# Minibinder design against Brucella abortus ribosomal protein bS20

The target was small ribosomal subunit protein bS20 from Brucella abortus biovar 1.

Target sequence: MANTPSAKKAVRKIAARTEINKSRRSRVRTFVRKLEDALLSGDKQAAEVAFKAVEPELMRAASKGVVHKNTAARKVSRLAKRVKALNA

Starting minibinder sequence: SDAAIVARLSRLSMELQQARAEAGDDPAEDPRVIELTRQMEDAIAKVEDPEIRSAAQKILETILAMHD

All structures and effects on binding were computed, not measured.

## Round 1: S10R+M14D+M66E

Binder S10 touched target I14 and R17, M14 lay against target R17 and G65, and M66 against target K22 and R25. Predictions suggested that S10R+M14D+M66E may leave the binder about as potent as the baseline, the starting design.

D14 formed a salt bridge with target R17, and E66 with target R25 and R29. However, R10 put a positive charge beside target R17, possibly offsetting those gains. The mutations were not kept.

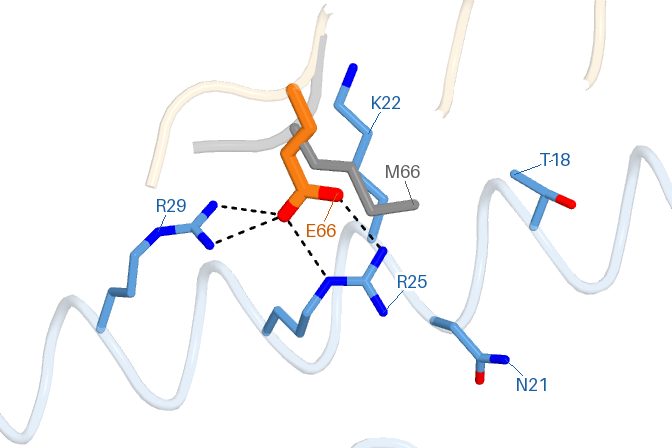
M66E near target K22, R25 and R29, with the old side chain gray, the new one orange and target residues blue. Throughout, dashed lines are the polar contacts of just the one model drawn; some don't hold up in repeat predictions, and the text doesn't count them.

## Round 2: S10R+M14D+Q18M

Binder S10 and M14 both met target R17, while Q18 rested on target loop residues V66, V67 and H68. The predicted effect of S10R+M14D+Q18M was to leave binding much as it was, and the baseline stayed.

D14 again paired with target R17 while R10 brought a like charge close, so the two may have cancelled. M18 preserved the contacts with target V67 and H68.

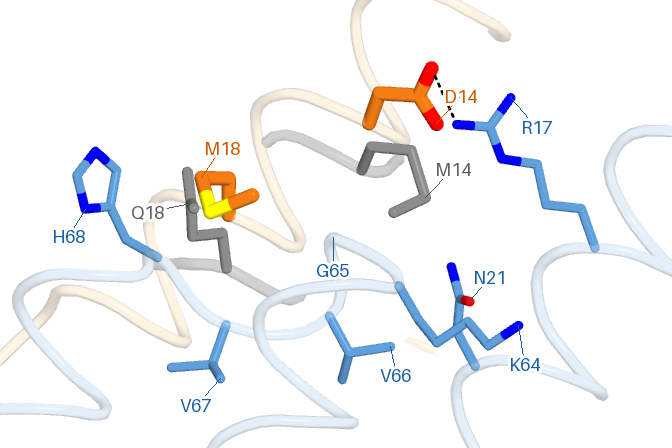
Q18M and M14D with target R17, V67 and H68.

## Round 3: M14Q+Q18M+A55Q

Binder M14 touched target R17 and G65, Q18 the target loop, and A55, in helix 3, target V11. With M14Q+Q18M+A55Q in place, the target was predicted to be engaged about as well as by the baseline, which was retained.

Q14 hydrogen-bonded to target R17, N21 and the G65 backbone, M18 spanned target G65 to H68, and Q55 reached target R12. Binder S13 and E22 lost hydrogen bonds, perhaps evening out the exchange.

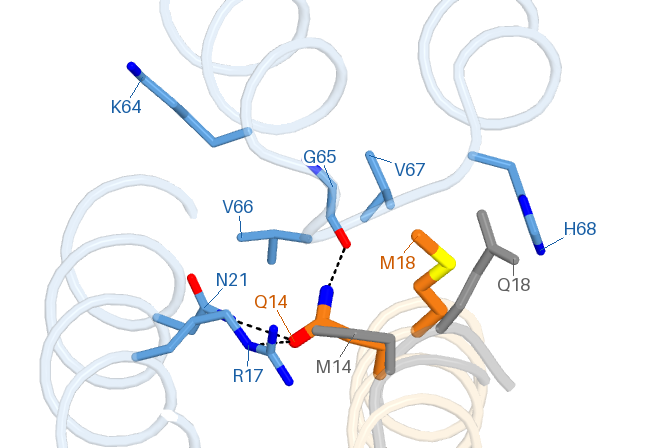
Q18M and M14Q with target R17, N21 and G65 to H68.

## Round 4: Q18M+E22R+G24E

Binder Q18 lay on the target loop, E22 touched target T71 and hydrogen-bonded to the H68 backbone, and G24 had no lasting partner. Were Q18M+E22R+G24E adopted, the target would be held about equally tightly, according to the prediction. The baseline stood.

M18 only grazed target G65, R22 leaned on target H68 without the hydrogen bond, and E24 remained unengaged. A new backbone hydrogen bond between binder A21 and target H68 may have compensated.

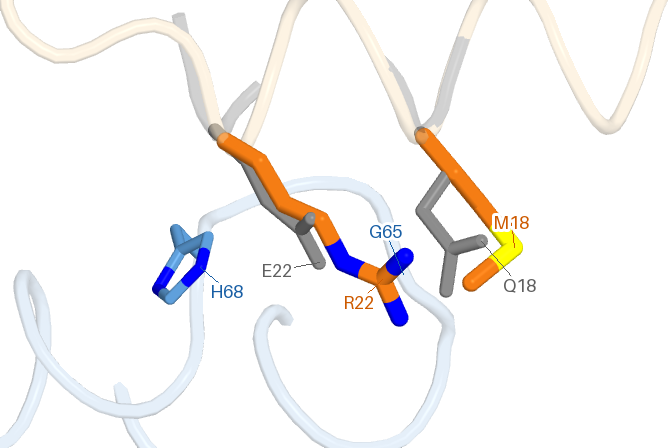
Q18M and E22R near target G65 and H68, with the old binder overlaid on the new pose.

## Round 5: E22Y

E22Y was evaluated alone, replacing the glutamate that met target H68 and T71. This binder was predicted to bind about as strongly as the baseline and was not kept.

Y22 lay against target H68 but gave up the hydrogen bond to its backbone. As in round 4, that bond appeared replaceable.

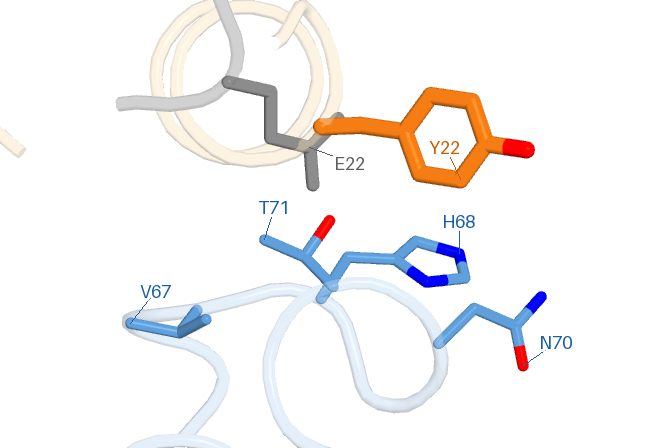
E22Y beside target V67, H68 and T71.

## Round 6: M14D+Q18I+M66Y

Binder M14 contacted target R17 and G65, Q18 target V66 to H68, and M66 target K22 and R25. The binder with M14D+Q18I+M66Y was expected to bind less avidly than the baseline and was dropped.

D14 bridged to target R17, I18 touched only target G65, and Y66 hydrogen-bonded to the target backbone at T18 and K22. Branched isoleucine may follow the target loop less well than flexible glutamine or methionine, although no mutation was isolated.

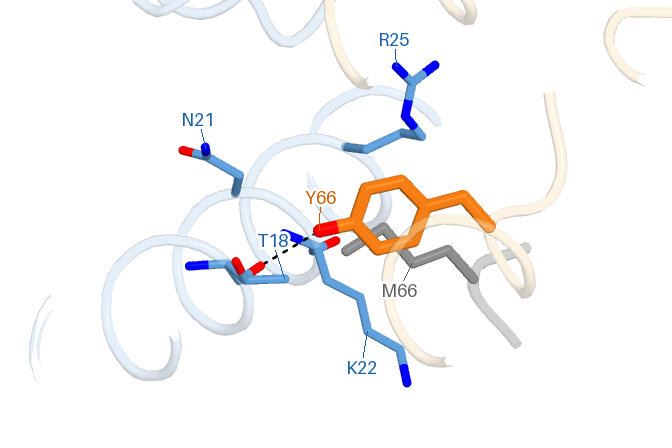
M66Y with target T18, K22 and R25.

## Round 7: S10D+M14Q+Q18M

Binder S10 and M14 flanked target R17, and Q18 sat on the target loop. Modelling indicated that S10D+M14Q+Q18M may render the binder about as potent as the baseline, so nothing was carried forward.

D10 formed a salt bridge with target R17, Q14 rested against that arginine, and M18 covered the loop. The bridge replaced hydrogen bonds from binder S10 and S13, which probably left little net gain.

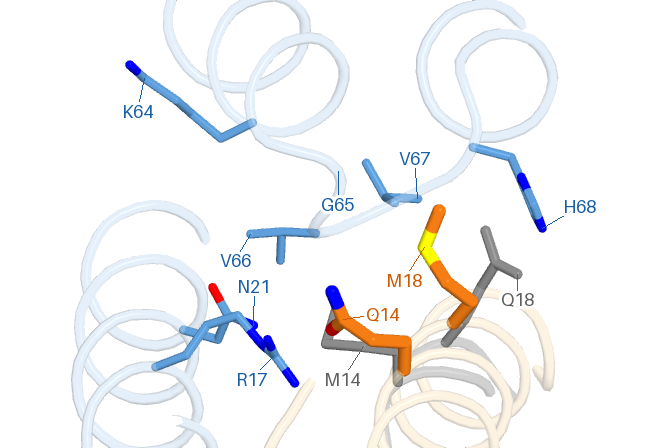
Q18M and M14Q beside target R17 and the G65 to H68 loop.

## Round 8: V6F

Binder V6, early in helix 1, nestled against target A10 and V11. What V6F did to predicted binding was leave it essentially unchanged, and valine stayed.

F6 kept both contacts and added target A7, while binder Q18 lost target V66 and V67. Valine seemed already large enough for this small nonpolar patch.

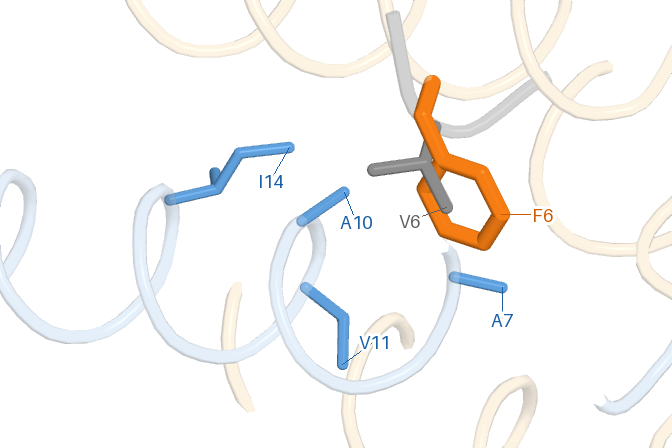
V6F against target A7, A10 and V11.

## Round 9: A3Y+M14D+I52F

Binder A3 brushed target A2 and A7, M14 touched target R17 and G65, and I52 sat among target A7, K8 and V11. With A3Y+M14D+I52F in place, the target was engaged far worse than by the baseline in the prediction, and the set was discarded.

Y3 lay on target S6 and A7, D14 paired with target R17, and F52 reached target M1 and A2 but lost K8. Two new rings near the target's N-terminus may have shifted the binder, whose S10 and S13 lost hydrogen bonds to target R17. No single mutation could be blamed.

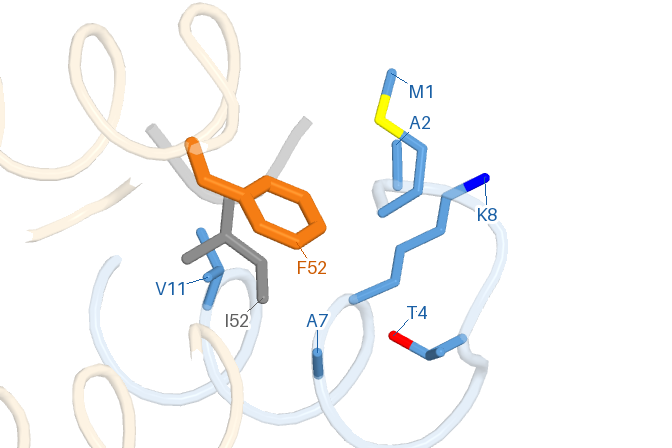
I52F among target M1, A2, A7, K8 and V11.

## Round 10: M14Q+Q18M+A55M

Binder M14 met target R17 and G65, Q18 the target loop, and A55 target V11. Had M14Q+Q18M+A55M been adopted, the predicted hold on the target would have been about equally tight. The baseline remained.

Q14 hydrogen-bonded to the target G65 backbone, M18 kept the loop contacts, and M55 added target R12. As in round 3, hydrogen bonds to target R17 were lost elsewhere, possibly balancing the additions.

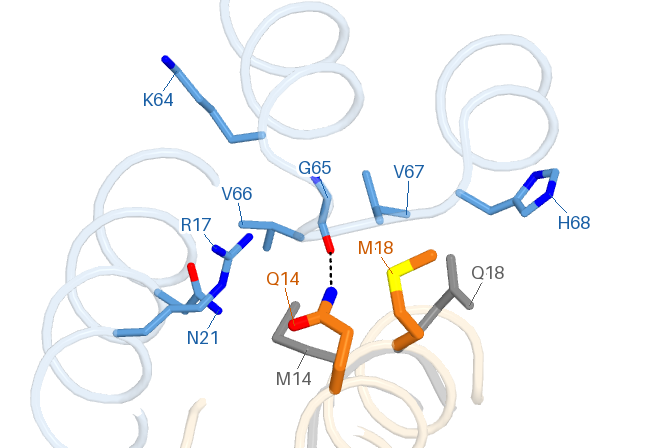
Q18M and M14Q near target R17, G65, V66, V67 and H68.

## Round 11: A21F+E22R+M66E

Binder A21 only skimmed target R25 and V66, E22 met target H68 and T71, and M66 lay on target K22 and R25. On evaluation, the A21F+E22R+M66E binder was predicted to bind more strongly than the baseline, and it became the new baseline.

F21 settled among target R25, R29, V67, T71 and K75, and E66 formed salt bridges with target R25 and R29. R22 touched target T71, near the like charge of target R74. E22R and M66E had each appeared in neutral combinations, making the ring a plausible contributor, though it was never tested alone. The long hydrocarbon stems of arginine and lysine can cradle an aromatic group.

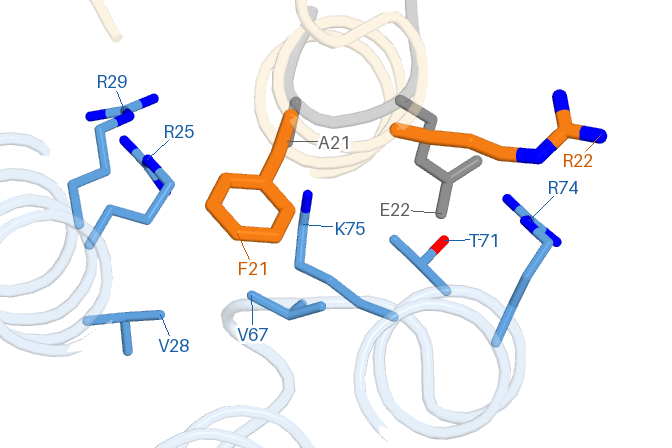
A21F and E22R with target R25, R29, V67, T71, R74 and K75.

## Round 12: A3E+A55M+E66M

Binder A3 lightly touched target N3 and A7, A55 met target V11, and E66 bridged target R25 and R29. The binder with A3E+A55M+E66M was expected to bind about as avidly as the baseline and was not adopted.

E3 hydrogen-bonded to target N3 and S6, M55 reached target R12, and M66 rested on target K22 and R25 without salt bridges. Either those bridges contributed modestly or the new contacts made up for them.

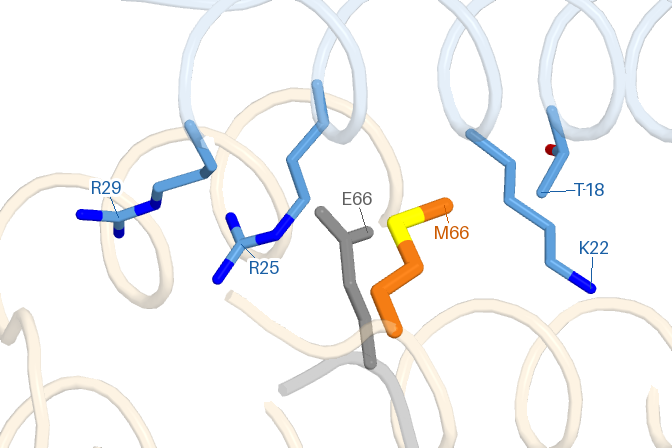
E66M beside target K22, R25 and R29.

## Round 13: S10D

Binder S10 touched target I14 and hydrogen-bonded to target R17. The calculation suggested that S10D may leave the binder about equally potent relative to the baseline, so serine stayed.

D10 kept the target I14 contact and formed a salt bridge with target R17. Echoing round 7, a charge pair seemed no better than a hydrogen bond here, perhaps because a carboxylate is costly to strip of water.

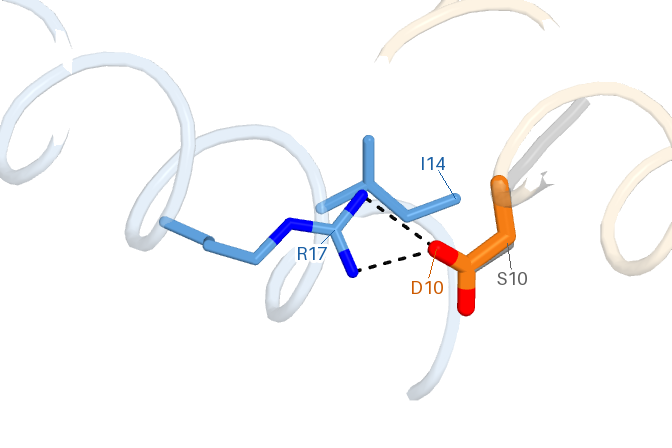
S10D with target I14 and R17.

## Round 14: D68M

D68, the binder's last residue, rested against target R29. What D68M did to predicted binding was strengthen it slightly, and the mutation joined the baseline.

M68 made only glancing contact with target R29, and binder F21 lost its contact with target K75. The contacts did not explain this small gain.

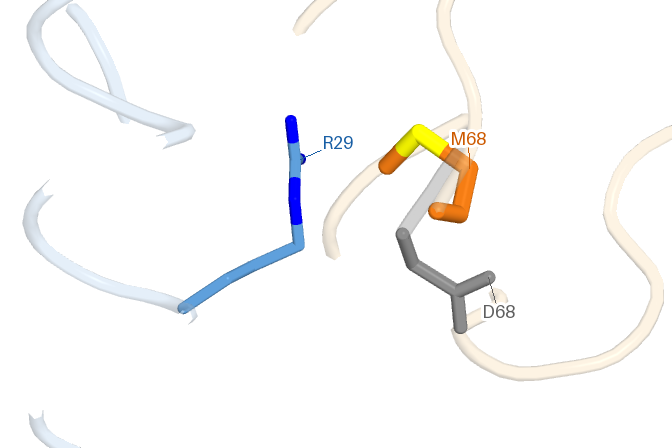
D68M beside target R29.

## Round 15: S10Y+I52D+M68Q

Binder S10 met target I14 and R17, I52 lay among target A7, K8 and V11, and M68 grazed target R29. With S10Y+I52D+M68Q in place, the target was predicted to be engaged better than by the baseline, and all three were carried forward.

Y10 lay across target I14 and R17 while still hydrogen-bonding to the arginine. D52 formed a salt bridge with target K8, and Q68 hydrogen-bonded to target R29. Each offered a suitable partner to a basic side chain, which may explain the gain, but their shares could not be separated.

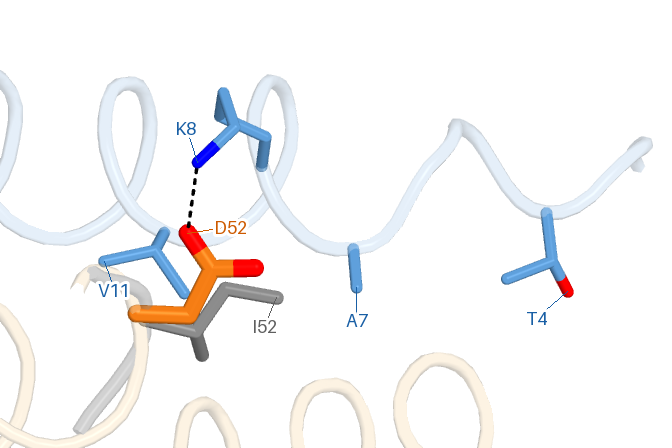
I52D near target A7, K8 and V11.

## Round 16: Y10E+D49Y+E66Q

Binder Y10 covered target I14 and R17, D49 scarcely reached target K8, and E66 bridged target R25 and R29. Were Y10E+D49Y+E66Q adopted, the target would be held far more weakly, by prediction. The baseline was kept.

E10 paired with target R17 but lacked the ring's packing against it, Y49 met target A2 and N3, and Q66 traded the salt bridges for a hydrogen bond to target R25. An acid at position 10 and an uncharged residue at 66 had been tolerated earlier. Losing Y10, adding bulk near the target's N-terminus, or the combination may therefore have been responsible.

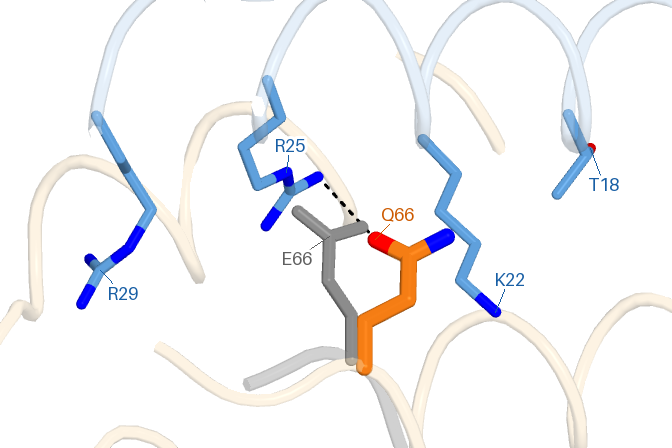
E66Q with target K22, R25 and R29.

## The resulting design and what the target favors

The best design came from round 15 and carried S10Y+A21F+E22R+I52D+M66E+D68Q relative to the start. It was predicted to bind far better than the starting design, with a confidently modelled interface.

Final sequence: SDAAIVARLYRLSMELQQARFRAGDDPAEDPRVIELTRQMEDAIAKVEDPEDRSAAQKILETILAEHQ

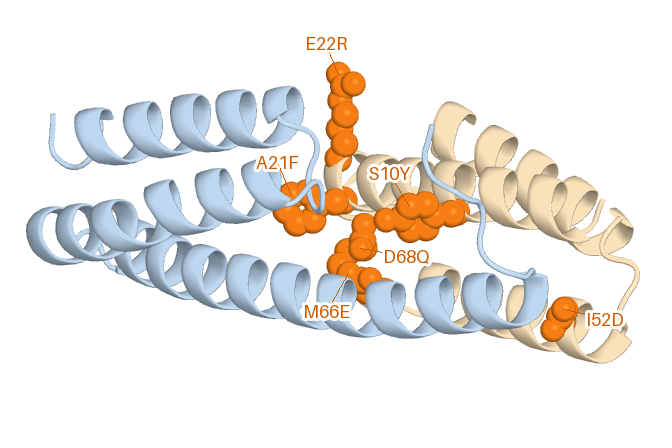
The whole final complex, with the target pale blue, the binder pale orange and side chains that differ from the start as orange spheres.

The predictions favored aromatic side chains at two sites on binder helix 1: F21 among target R25, R29, V67, T71 and K75, and Y10 across target I14 and R17. They also favored acids at the ends of the interface, with binder E51 and D52 facing target K8 and binder E66 facing target R25 and R29. The new rings and acids arrived in combinations, so their individual value remained uncertain. Nonpolar binder V6 and I59 covered target A10, V11, I14 and A15, while binder Q17, Q18 and Q68 hydrogen-bonded to target R25, G65 and R29, respectively.

The predictions gave little reason to add acids around target R17 or to enlarge binder positions 6 and 55. They disfavored the set containing Q18I and M66Y, and most strongly the sets that placed rings at binder positions 3, 49 or 52, beside the target's N-terminus.